# Designing a nanobody against a Gag p24 C-terminal domain protein

The target is the retroviral nucleocapsid Gag protein p24 C-terminal domain-containing protein from Sylvioidea.

Target sequence: MPTKDPRQSYITIKQSPSEPFLEFIDRLRGVVENQTEDQELQQRLILEVAQSNASDVCKRIILGLPVSSPPTLDLLIETCTKQVIMDPDEQWKWSGPRGQIAA

Starting nanobody, numbered sequentially along the chain: QVQLQESGGGLVQAGGSLRLSCAASGRTSGLKYMGWFRQAPGKEREFVATIRLKGGSTYYTDSVKGRFTISRDNAKNTVYLQMNSLKPDDTAVYYCAANRLLLEPPLSDVLYLYWGQGTQVTVSS

Co-folded model of the target and the binder:
């Protein structure tokens, strides 16, 4: 059984296929904040891992973003939330208080 | 792991005032923003106001600037929305929302992880 580094690496935090992107980011944020108190570094690490460790659906969405400048975390969250809603196979994943797609 | 409880809604005449409260409980350390959204029947939920819990910077949608004031009491994990000069168009269910991400500033509802049940505000003419 491999032992974990006591400061578990955030590079192992991956979005599961059934997990809303914002919940994945919140889990990732928690691990990153435990490893550094530098807020600027936290933001860069969260942004990098969010892109590499997103689900396959969210990775496809992120790859479709314009490459004019590095995306911001809020852009990733908004895009991966709104465009997953538009995918018929993924609509059930986003039914929070914002309002229901079908009701 | 965070519960938000709104209170202070009700029926009020146009031109009147209400003060909404939102108390956060559970694992509240690390919350970065708390704010308010509202949804009228048949309309999309819209941003009203948010406050950065460290530093106290406030942000408002244009239609409420000068009439609404968001404030915080960090010792009580509570935010308030003072709503003055209320109009019938302010009638809605008001939702408290919170997040843990240091964003600048989070004006969209999809950026908030935690939500209250909502409190009804009705402004009669």
């Amino acid at each position: 059984m491999p032992t974990k580094d006591p400061r578990q690496s955030y590079i192992t935090i991956k979005q599961s296929p059934s997990e809303p992107f914002l919940e994945f980011i919140d889990r990732l944020r928690g691990v990153v904040e435990n490893q550094t108190e530098d807020q600027e570094l936290q933001q860069r690490l969260i942004l990098e891992v969010a892109q590499s460790n997103a689900s396959d659906v969210c990775k496809r969405i992120i790859l479709g973003l314009p490459v004019s400048s590095p995306p911001t975390l809020d852009l990733l969250i908004e895009t991966c939330t709104k465009q997953v809603i538009m995918d018929p196979d993924e609509q059930w994943k986003w039914s929070g208080p914002r309002g229901q797609i079908a009701a | 792991q965070v519960q938000l409880q709104e209170s202070g809604g009700g029926l009020v005449q146009a031109g009147g005032s209400l003060r909404l409260s939102c108390a956060a409980s559970g694992r509240t350390s690390g919350l970065k923003y708390m704010g308010w959204f509202r949804q009228a029947p048949g309309k999309e939920r819209e941003f009203v106001a948010t406050i950065r819990l460290k530093g106290g910077s406030t942000y408002y949608t244009d239609s409420v600037k000068g009439r609404f004031t968001i404030s915080r009491d960090n010792a009580k994990n509570t935010v308030y929305l003072q709503m003055n000069s209320l109009k019938p168009d302010d009638t809605a269910v008001y939702y408290c929302a919170a997040n843990r991400l240091l964003l600048e500033p989070p004006l969209s509802d999809v950026l908030y992880l935690y939500w209250g049940q909502g409190t009804q505000v009705t402004v009669s003419s």

Every structure and outcome here is a model's prediction, and none has been checked by experiment.

## L to H at position 101, L to P at position 111

What happens when two CDR3 leucines become histidine and proline? Predicted binding is greatly reduced. In the starting design, L101 rests against target I25 and R29, and L111 against target I77 and E78. The mutant has no reliable placement. Histidine adds polarity and proline constrains the backbone, so either could be responsible.

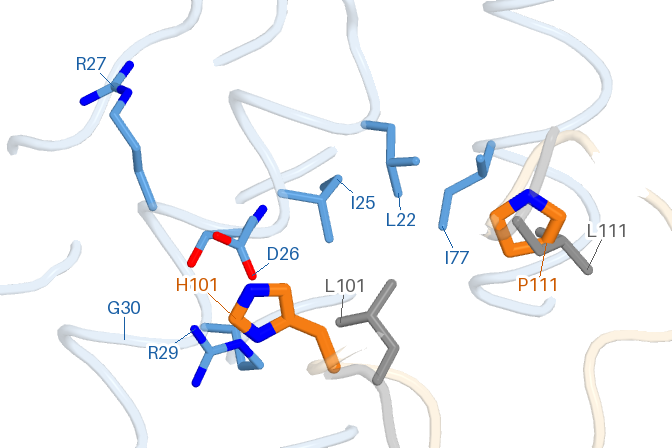
L to H at position 101 and L to P at position 111, laid onto the earlier pose near target I25, R29 and I77, with old side chains gray, new ones orange and target residues blue. Here and below, any dashes link polar atoms that lie close in one sampled model; a bond that most other predictions lack is treated as absent in the text.

## L to W at position 101, L to H at position 113

Can rings replace leucines in CDR3? Predicted binding is sharply reduced. Binder L113 ordinarily lies against target L22 and D26, beside the I25 patch that L101 covers. The model cannot settle on a pose, perhaps because rigid rings fit this helix surface less well than branched aliphatic side chains.

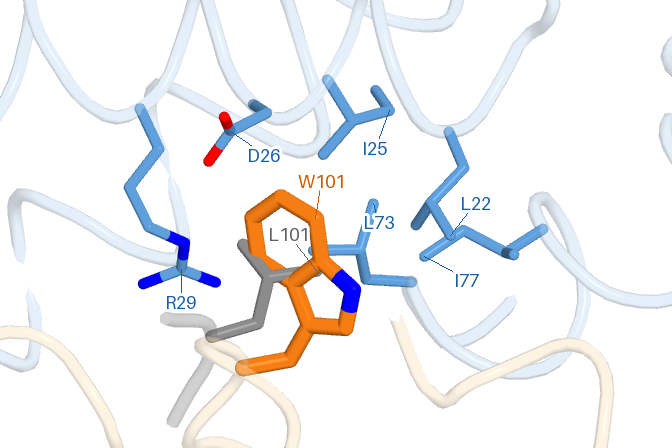
L to W at position 101, with target L22, I25 and R29.

## K to E at position 32, Y to Q at position 112

How does a CDR1 charge reversal fare alongside a CDR3 glutamine? The result is a large reduction in predicted binding, with no dependable pose. Binder K32 forms a salt bridge with target E33, whereas Y112 only grazes target L22. Swapping attraction for repulsion is the likelier cause, though the tyrosine might also support the loop.

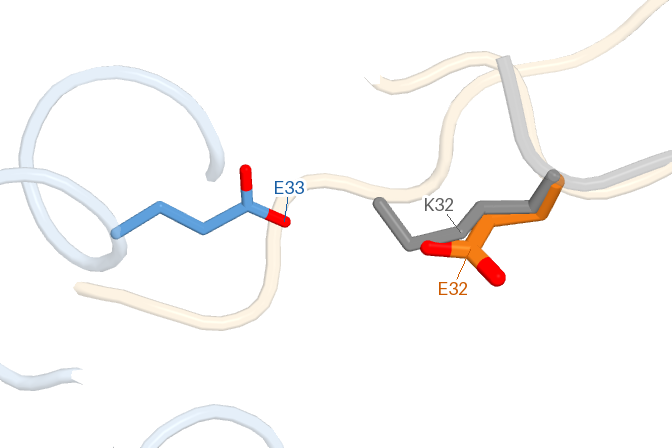
K to E at position 32, laid onto the earlier pose beside target E33.

## L to F at position 101, L to T at position 102

What if one leucine grows while its neighbour shrinks? Predicted binding is reduced, and the placement becomes uncertain. Binder L102 touches target Q39 and hydrogen-bonds through its backbone to target Q43. Threonine offers less nonpolar surface there, while phenylalanine may crowd the space L101 occupies by target I25.

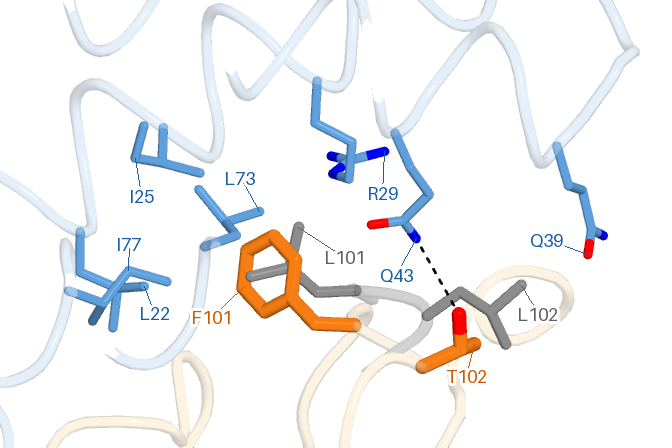
L to F at position 101 and L to T at position 102, with target I25, R29, Q39 and Q43.

## L to R at position 103

Does arginine suit this CDR3 position? It reduces predicted binding. Binder L103 sits against target L73 and D74, and although arginine could in principle pair with the aspartate, no trustworthy pose emerges. Nonpolar cover for L73 seems to be worth more than a possible salt bridge.

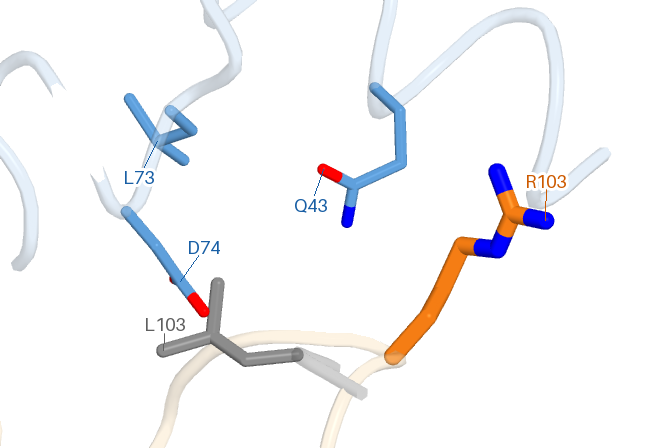
L to R at position 103, with target Q43, L73 and D74.

## V to P at position 110, L to V at position 113

What do proline and valine do late in CDR3? Predicted binding is heavily reduced, and the pose is unresolved. In the incumbent, still the starting design, V110 contacts target E78, T81 and W94, and L113 contacts target L22 and D26. Proline may distort the loop, or the shorter valine may fall short of L22.

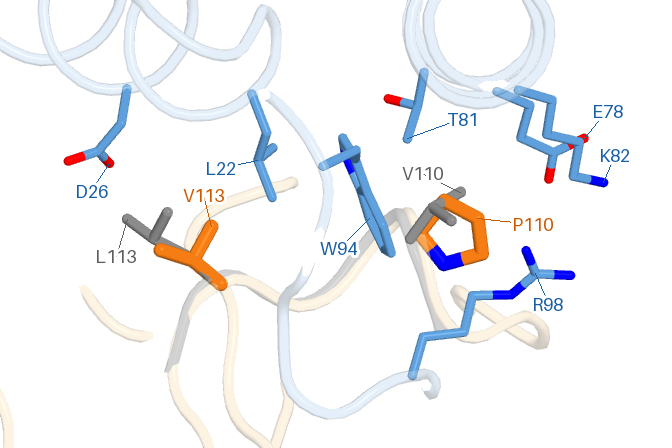
V to P at position 110 and L to V at position 113, laid onto the earlier pose near target L22, D26, E78 and T81.

## R to N at position 100, Y to N at position 114

What about asparagine at both ends of CDR3? Predicted binding is improved, and this design becomes the incumbent. Binder R100 holds a positive charge close to target R29. N100 still leans on R29, but without that repulsion, and it hydrogen-bonds to target D26. Binder Y114 only brushes D26 and N114 makes no lasting contact, so position 100 is the more plausible source of the gain.

The pose also moves. Binder L101 takes over the backbone hydrogen bond to target Q43 from L102, both now touch target L73, and L103 leaves L73 for target Q39 and Q43.

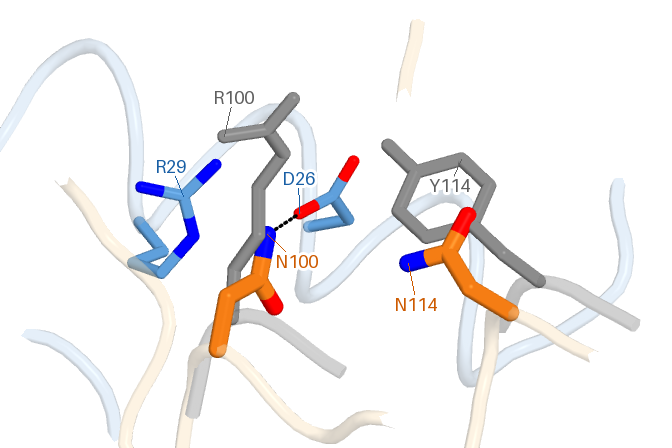
R to N at position 100 and Y to N at position 114, with target D26 and R29.

## L to Q at position 103

Can glutamine stand in for this leucine? Predicted binding is reduced. Where binder L103 meets target Q39 and Q43, Q103 keeps only Q43. The pose shifts, breaking binder K32's salt bridge with target E33 and L101's contact with target L73. Even among polar neighbours, leucine appears to seat the loop better.

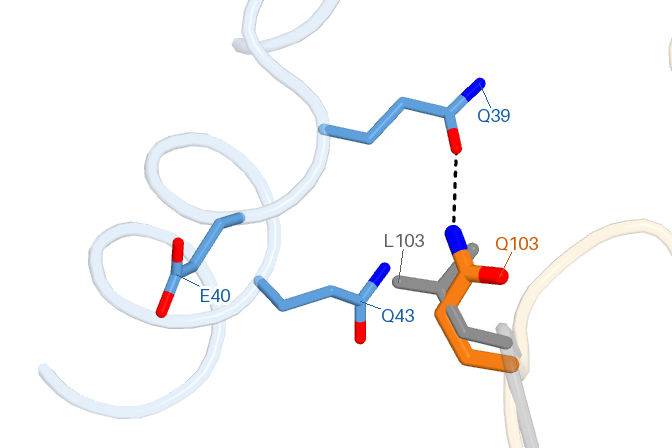
L to Q at position 103, with target Q39, E40 and Q43.

## L to G at position 111, Y to H at position 112

Does CDR3 tolerate glycine and histidine here? Predicted binding is much reduced, with no credible pose. Binder L111 covers target D74, I77 and E78, while Y112 just skims target L22. Glycine removes the leucine side chain entirely and loosens the backbone, which makes it the stronger suspect.

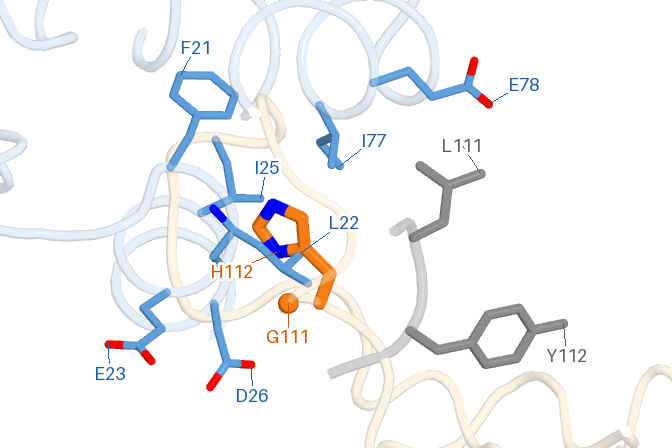
L to G at position 111 and Y to H at position 112, laid onto the earlier pose near target L22, I77 and E78.

## L to Y at position 101

What does tyrosine do on its own? It greatly reduces predicted binding and leaves the placement unresolved. The incumbent's L101 nestles among target I25, R29 and L73, with its backbone bonded to target Q43. This single mutation shows that position 101 is sensitive in its own right, probably because the site fits leucine's size and shape closely.

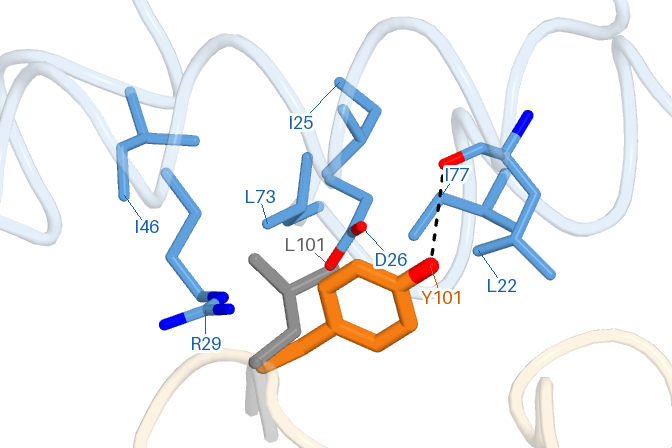
L to Y at position 101, with target I25, R29 and L73.

## N to Q at position 100, L to F at position 101

Is there room for slightly larger side chains at both positions? Predicted binding is reduced. Binder Q100 still touches target R29 but lacks asparagine's hydrogen bond to target D26. F101 keeps target I25 and R29 and adds L22 and D26, while giving up L73 and the backbone bond to Q43. Binder W115 also loses target P97. The ring's new contacts apparently do not repay these losses.

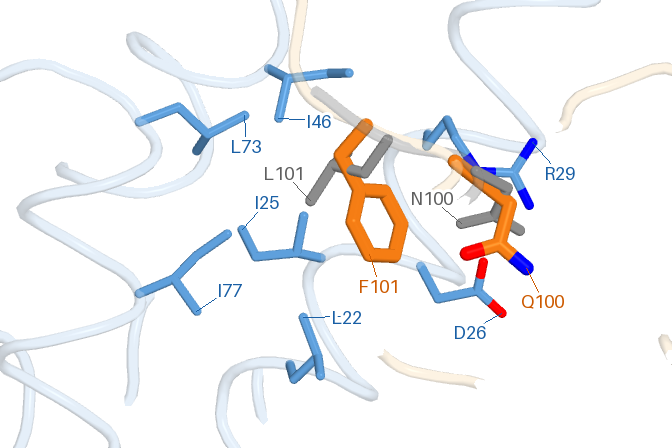
N to Q at position 100 and L to F at position 101, with target L22, I25, D26 and R29.

## L to A at position 102, L to Y at position 103

Can bulk be moved from one position to the next? Predicted binding is steeply reduced, and the model finds no convincing pose. In the incumbent, L102 contacts target L73, and L103 contacts target Q39 and Q43. Alanine may leave a gap and tyrosine may crowd the glutamines, but the pairing cannot separate these effects.

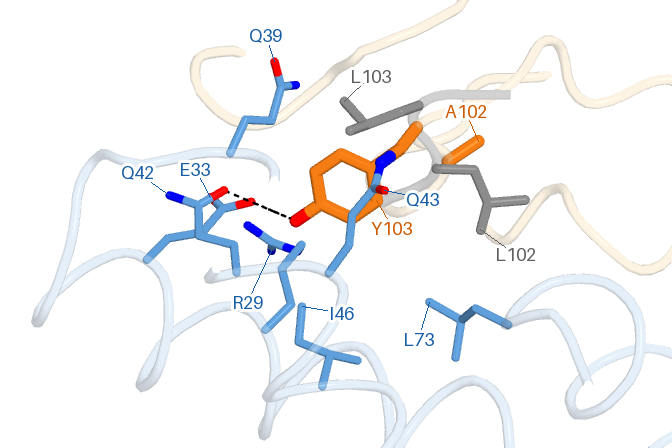
L to A at position 102 and L to Y at position 103, with target Q39, Q43 and L73.

## P to G at position 106, D to E at position 109

What follows from glycine and glutamate in mid-CDR3? Predicted binding is reduced. Neither position holds a steady contact with the target before or after, yet binder L101 loses target L73 and W115 loses target P97. Local contacts do not explain this; a more flexible loop is one possibility.

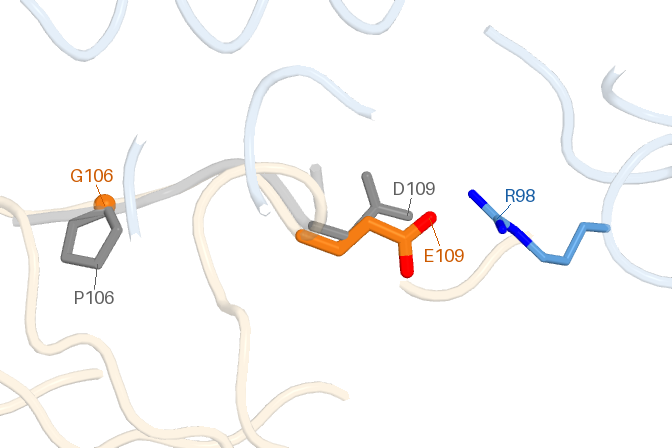
P to G at position 106 and D to E at position 109, with target R98.

## N to K at position 100, L to V at position 111

How do lysine and valine fare together? The reduction in predicted binding is large, and no pose is dependable. Lysine replaces the binder asparagine that bonds to target D26 and would restore a positive charge near target R29. Valine has less reach than L111 across target D74, I77 and E78. Both may contribute.

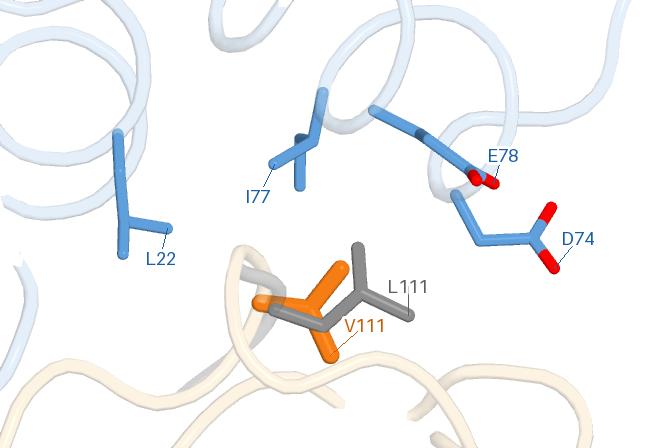
L to V at position 111, with target D74, I77 and E78.

## L to F at position 102

Will another hydrophobic residue serve here? Predicted binding is reduced by this mutation alone. Binder L102 rests on target L73, whereas the phenylalanine design cannot be placed with confidence. Taken with the paired alanine and threonine designs, this suggests that leucine's shape matters as well as its hydrophobicity.

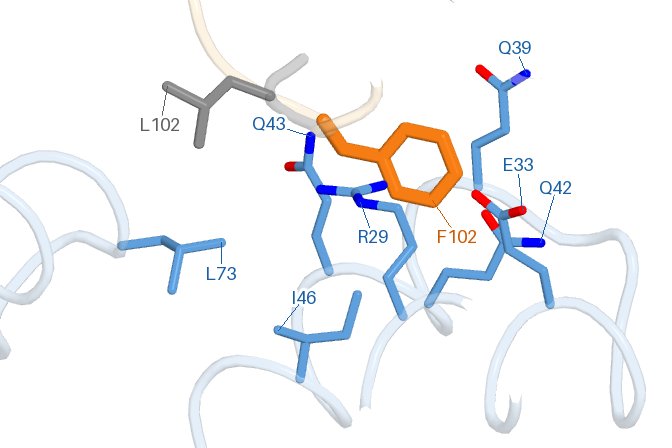
L to F at position 102, with target Q39, Q43 and L73.

## P to R at position 105

What happens when this CDR3 proline becomes arginine? Predicted binding is improved, and the mutation joins both asparagines in a new incumbent. Binder P105 has no steady target contact, but R105 makes a backbone hydrogen bond to target D74. Proline lacks a backbone NH and restricts loop geometry, so its removal may matter more than arginine's charge.

The pose shifts again. Binder L102 leaves target L73 and recovers the backbone bond to Q43 from L101, while L103 moves from target Q39 back to L73 and D74.

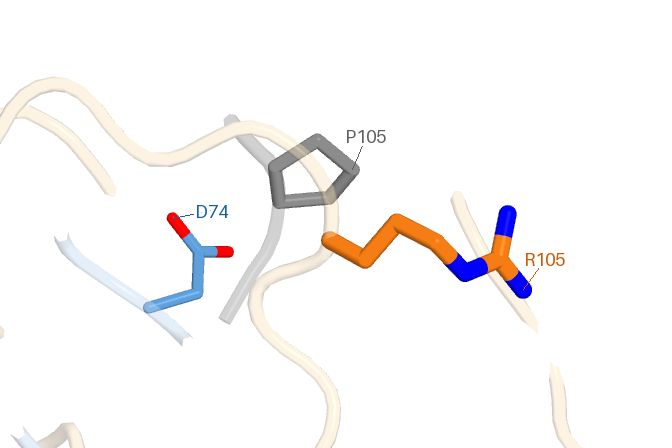
P to R at position 105 beside target D74, with the old binder laid onto the new pose.

## G to S at position 30, N to Y at position 114

What comes of adding a CDR1 serine and restoring the CDR3 tyrosine? Predicted binding is improved, and both mutations are carried forward. Binder G30 and N114 have no steady contacts, while S30 lightly touches target R29 and Y114 lightly touches target D26. Binder N100 regains its hydrogen bond to D26, although K32 now lies near the like charge of target R29.

Such faint new contacts suggest an indirect benefit, and neither mutation can be credited alone. The design does show that asparagine at position 114 is dispensable.

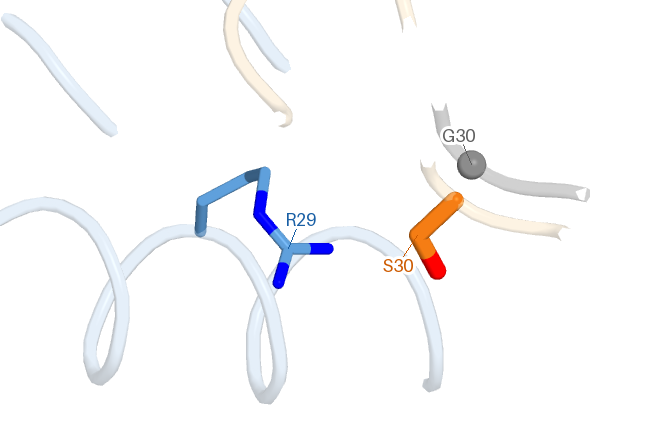
G to S at position 30, with target R29.

## L to M at position 101, L to T at position 102

Does flexible methionine work alongside threonine? Predicted binding is reduced. Binder M101 keeps target I25 but trades R29 for L22 and D26. T102 retains the backbone bond to target Q43 and lies against that residue instead of Q39. Binder K32 moves away from target R29, yet this relief apparently does not offset the altered packing.

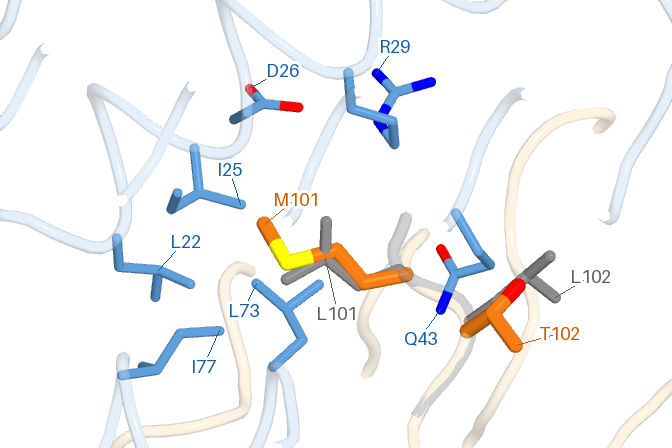
L to M at position 101 and L to T at position 102, with target L22, I25, D26 and Q43.

## L to E at position 103

Can this position carry a negative charge? Predicted binding is drastically reduced, with no reliable pose. The incumbent's L103 lies against target L73 and D74, so glutamate would strip nonpolar cover from the leucine and bring like charge toward the aspartate. Since arginine and glutamine also do worse than leucine, repulsion is probably only part of the cause.

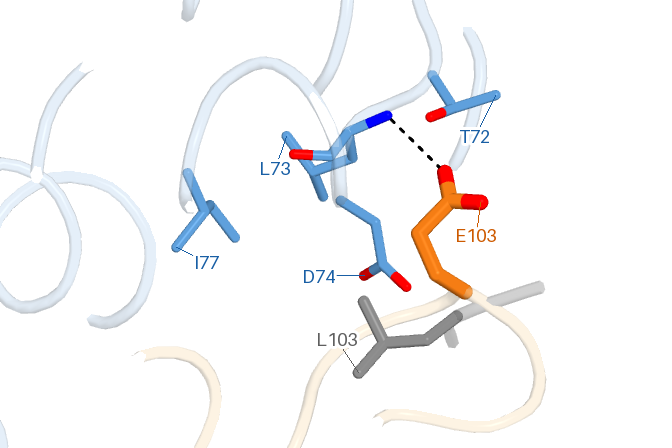
L to E at position 103, with target T72, L73 and D74.

## The best design and what the target wants

The best design differs from the start by G to S at position 30, R to N at position 100 and P to R at position 105. Its predicted binding is greatly improved, and its interface is modelled with confidence.

Final sequence: QVQLQESGGGLVQAGGSLRLSCAASGRTSSLKYMGWFRQAPGKEREFVATIRLKGGSTYYTDSVKGRFTISRDNAKNTVYLQMNSLKPDDTAVYYCAANNLLLERPLSDVLYLYWGQGTQVTVSS

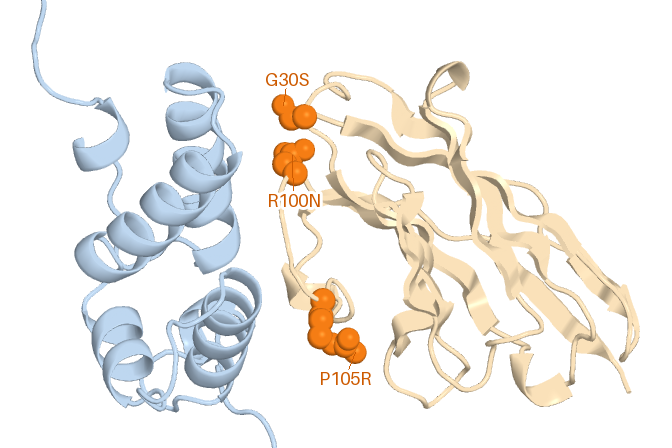
The whole final complex, with the target pale blue, the binder pale orange and side chains that differ from the start as orange spheres.

The predictions favor a CDR3 that lays leucines across the target's helices: L101 on target I25 and R29, L102 by Q39 with a backbone bond to Q43, and L103 on L73 and D74. Single mutations support leucine at each. Binder V110 on target E78 and T81, L111 on D74, I77 and E78, and L113 on L22 and D26 also seem worth keeping, though that evidence comes from paired mutations.

Around this core, the predictions favor a small neutral hydrogen-bonding residue at binder position 100, where asparagine reaches target D26, and a positive residue at position 32 for target E33. Binder E104 and R105 both make backbone hydrogen bonds to target D74, and arginine is preferred over proline at position 105. S30 and Y114 are supported as a pair.

The designs predicted to bind less well warn against aromatic rings at positions 101 to 103, polar or charged side chains at 103, shorter side chains at 111 and 113, and, less certainly, a positive charge at 100 beside target R29.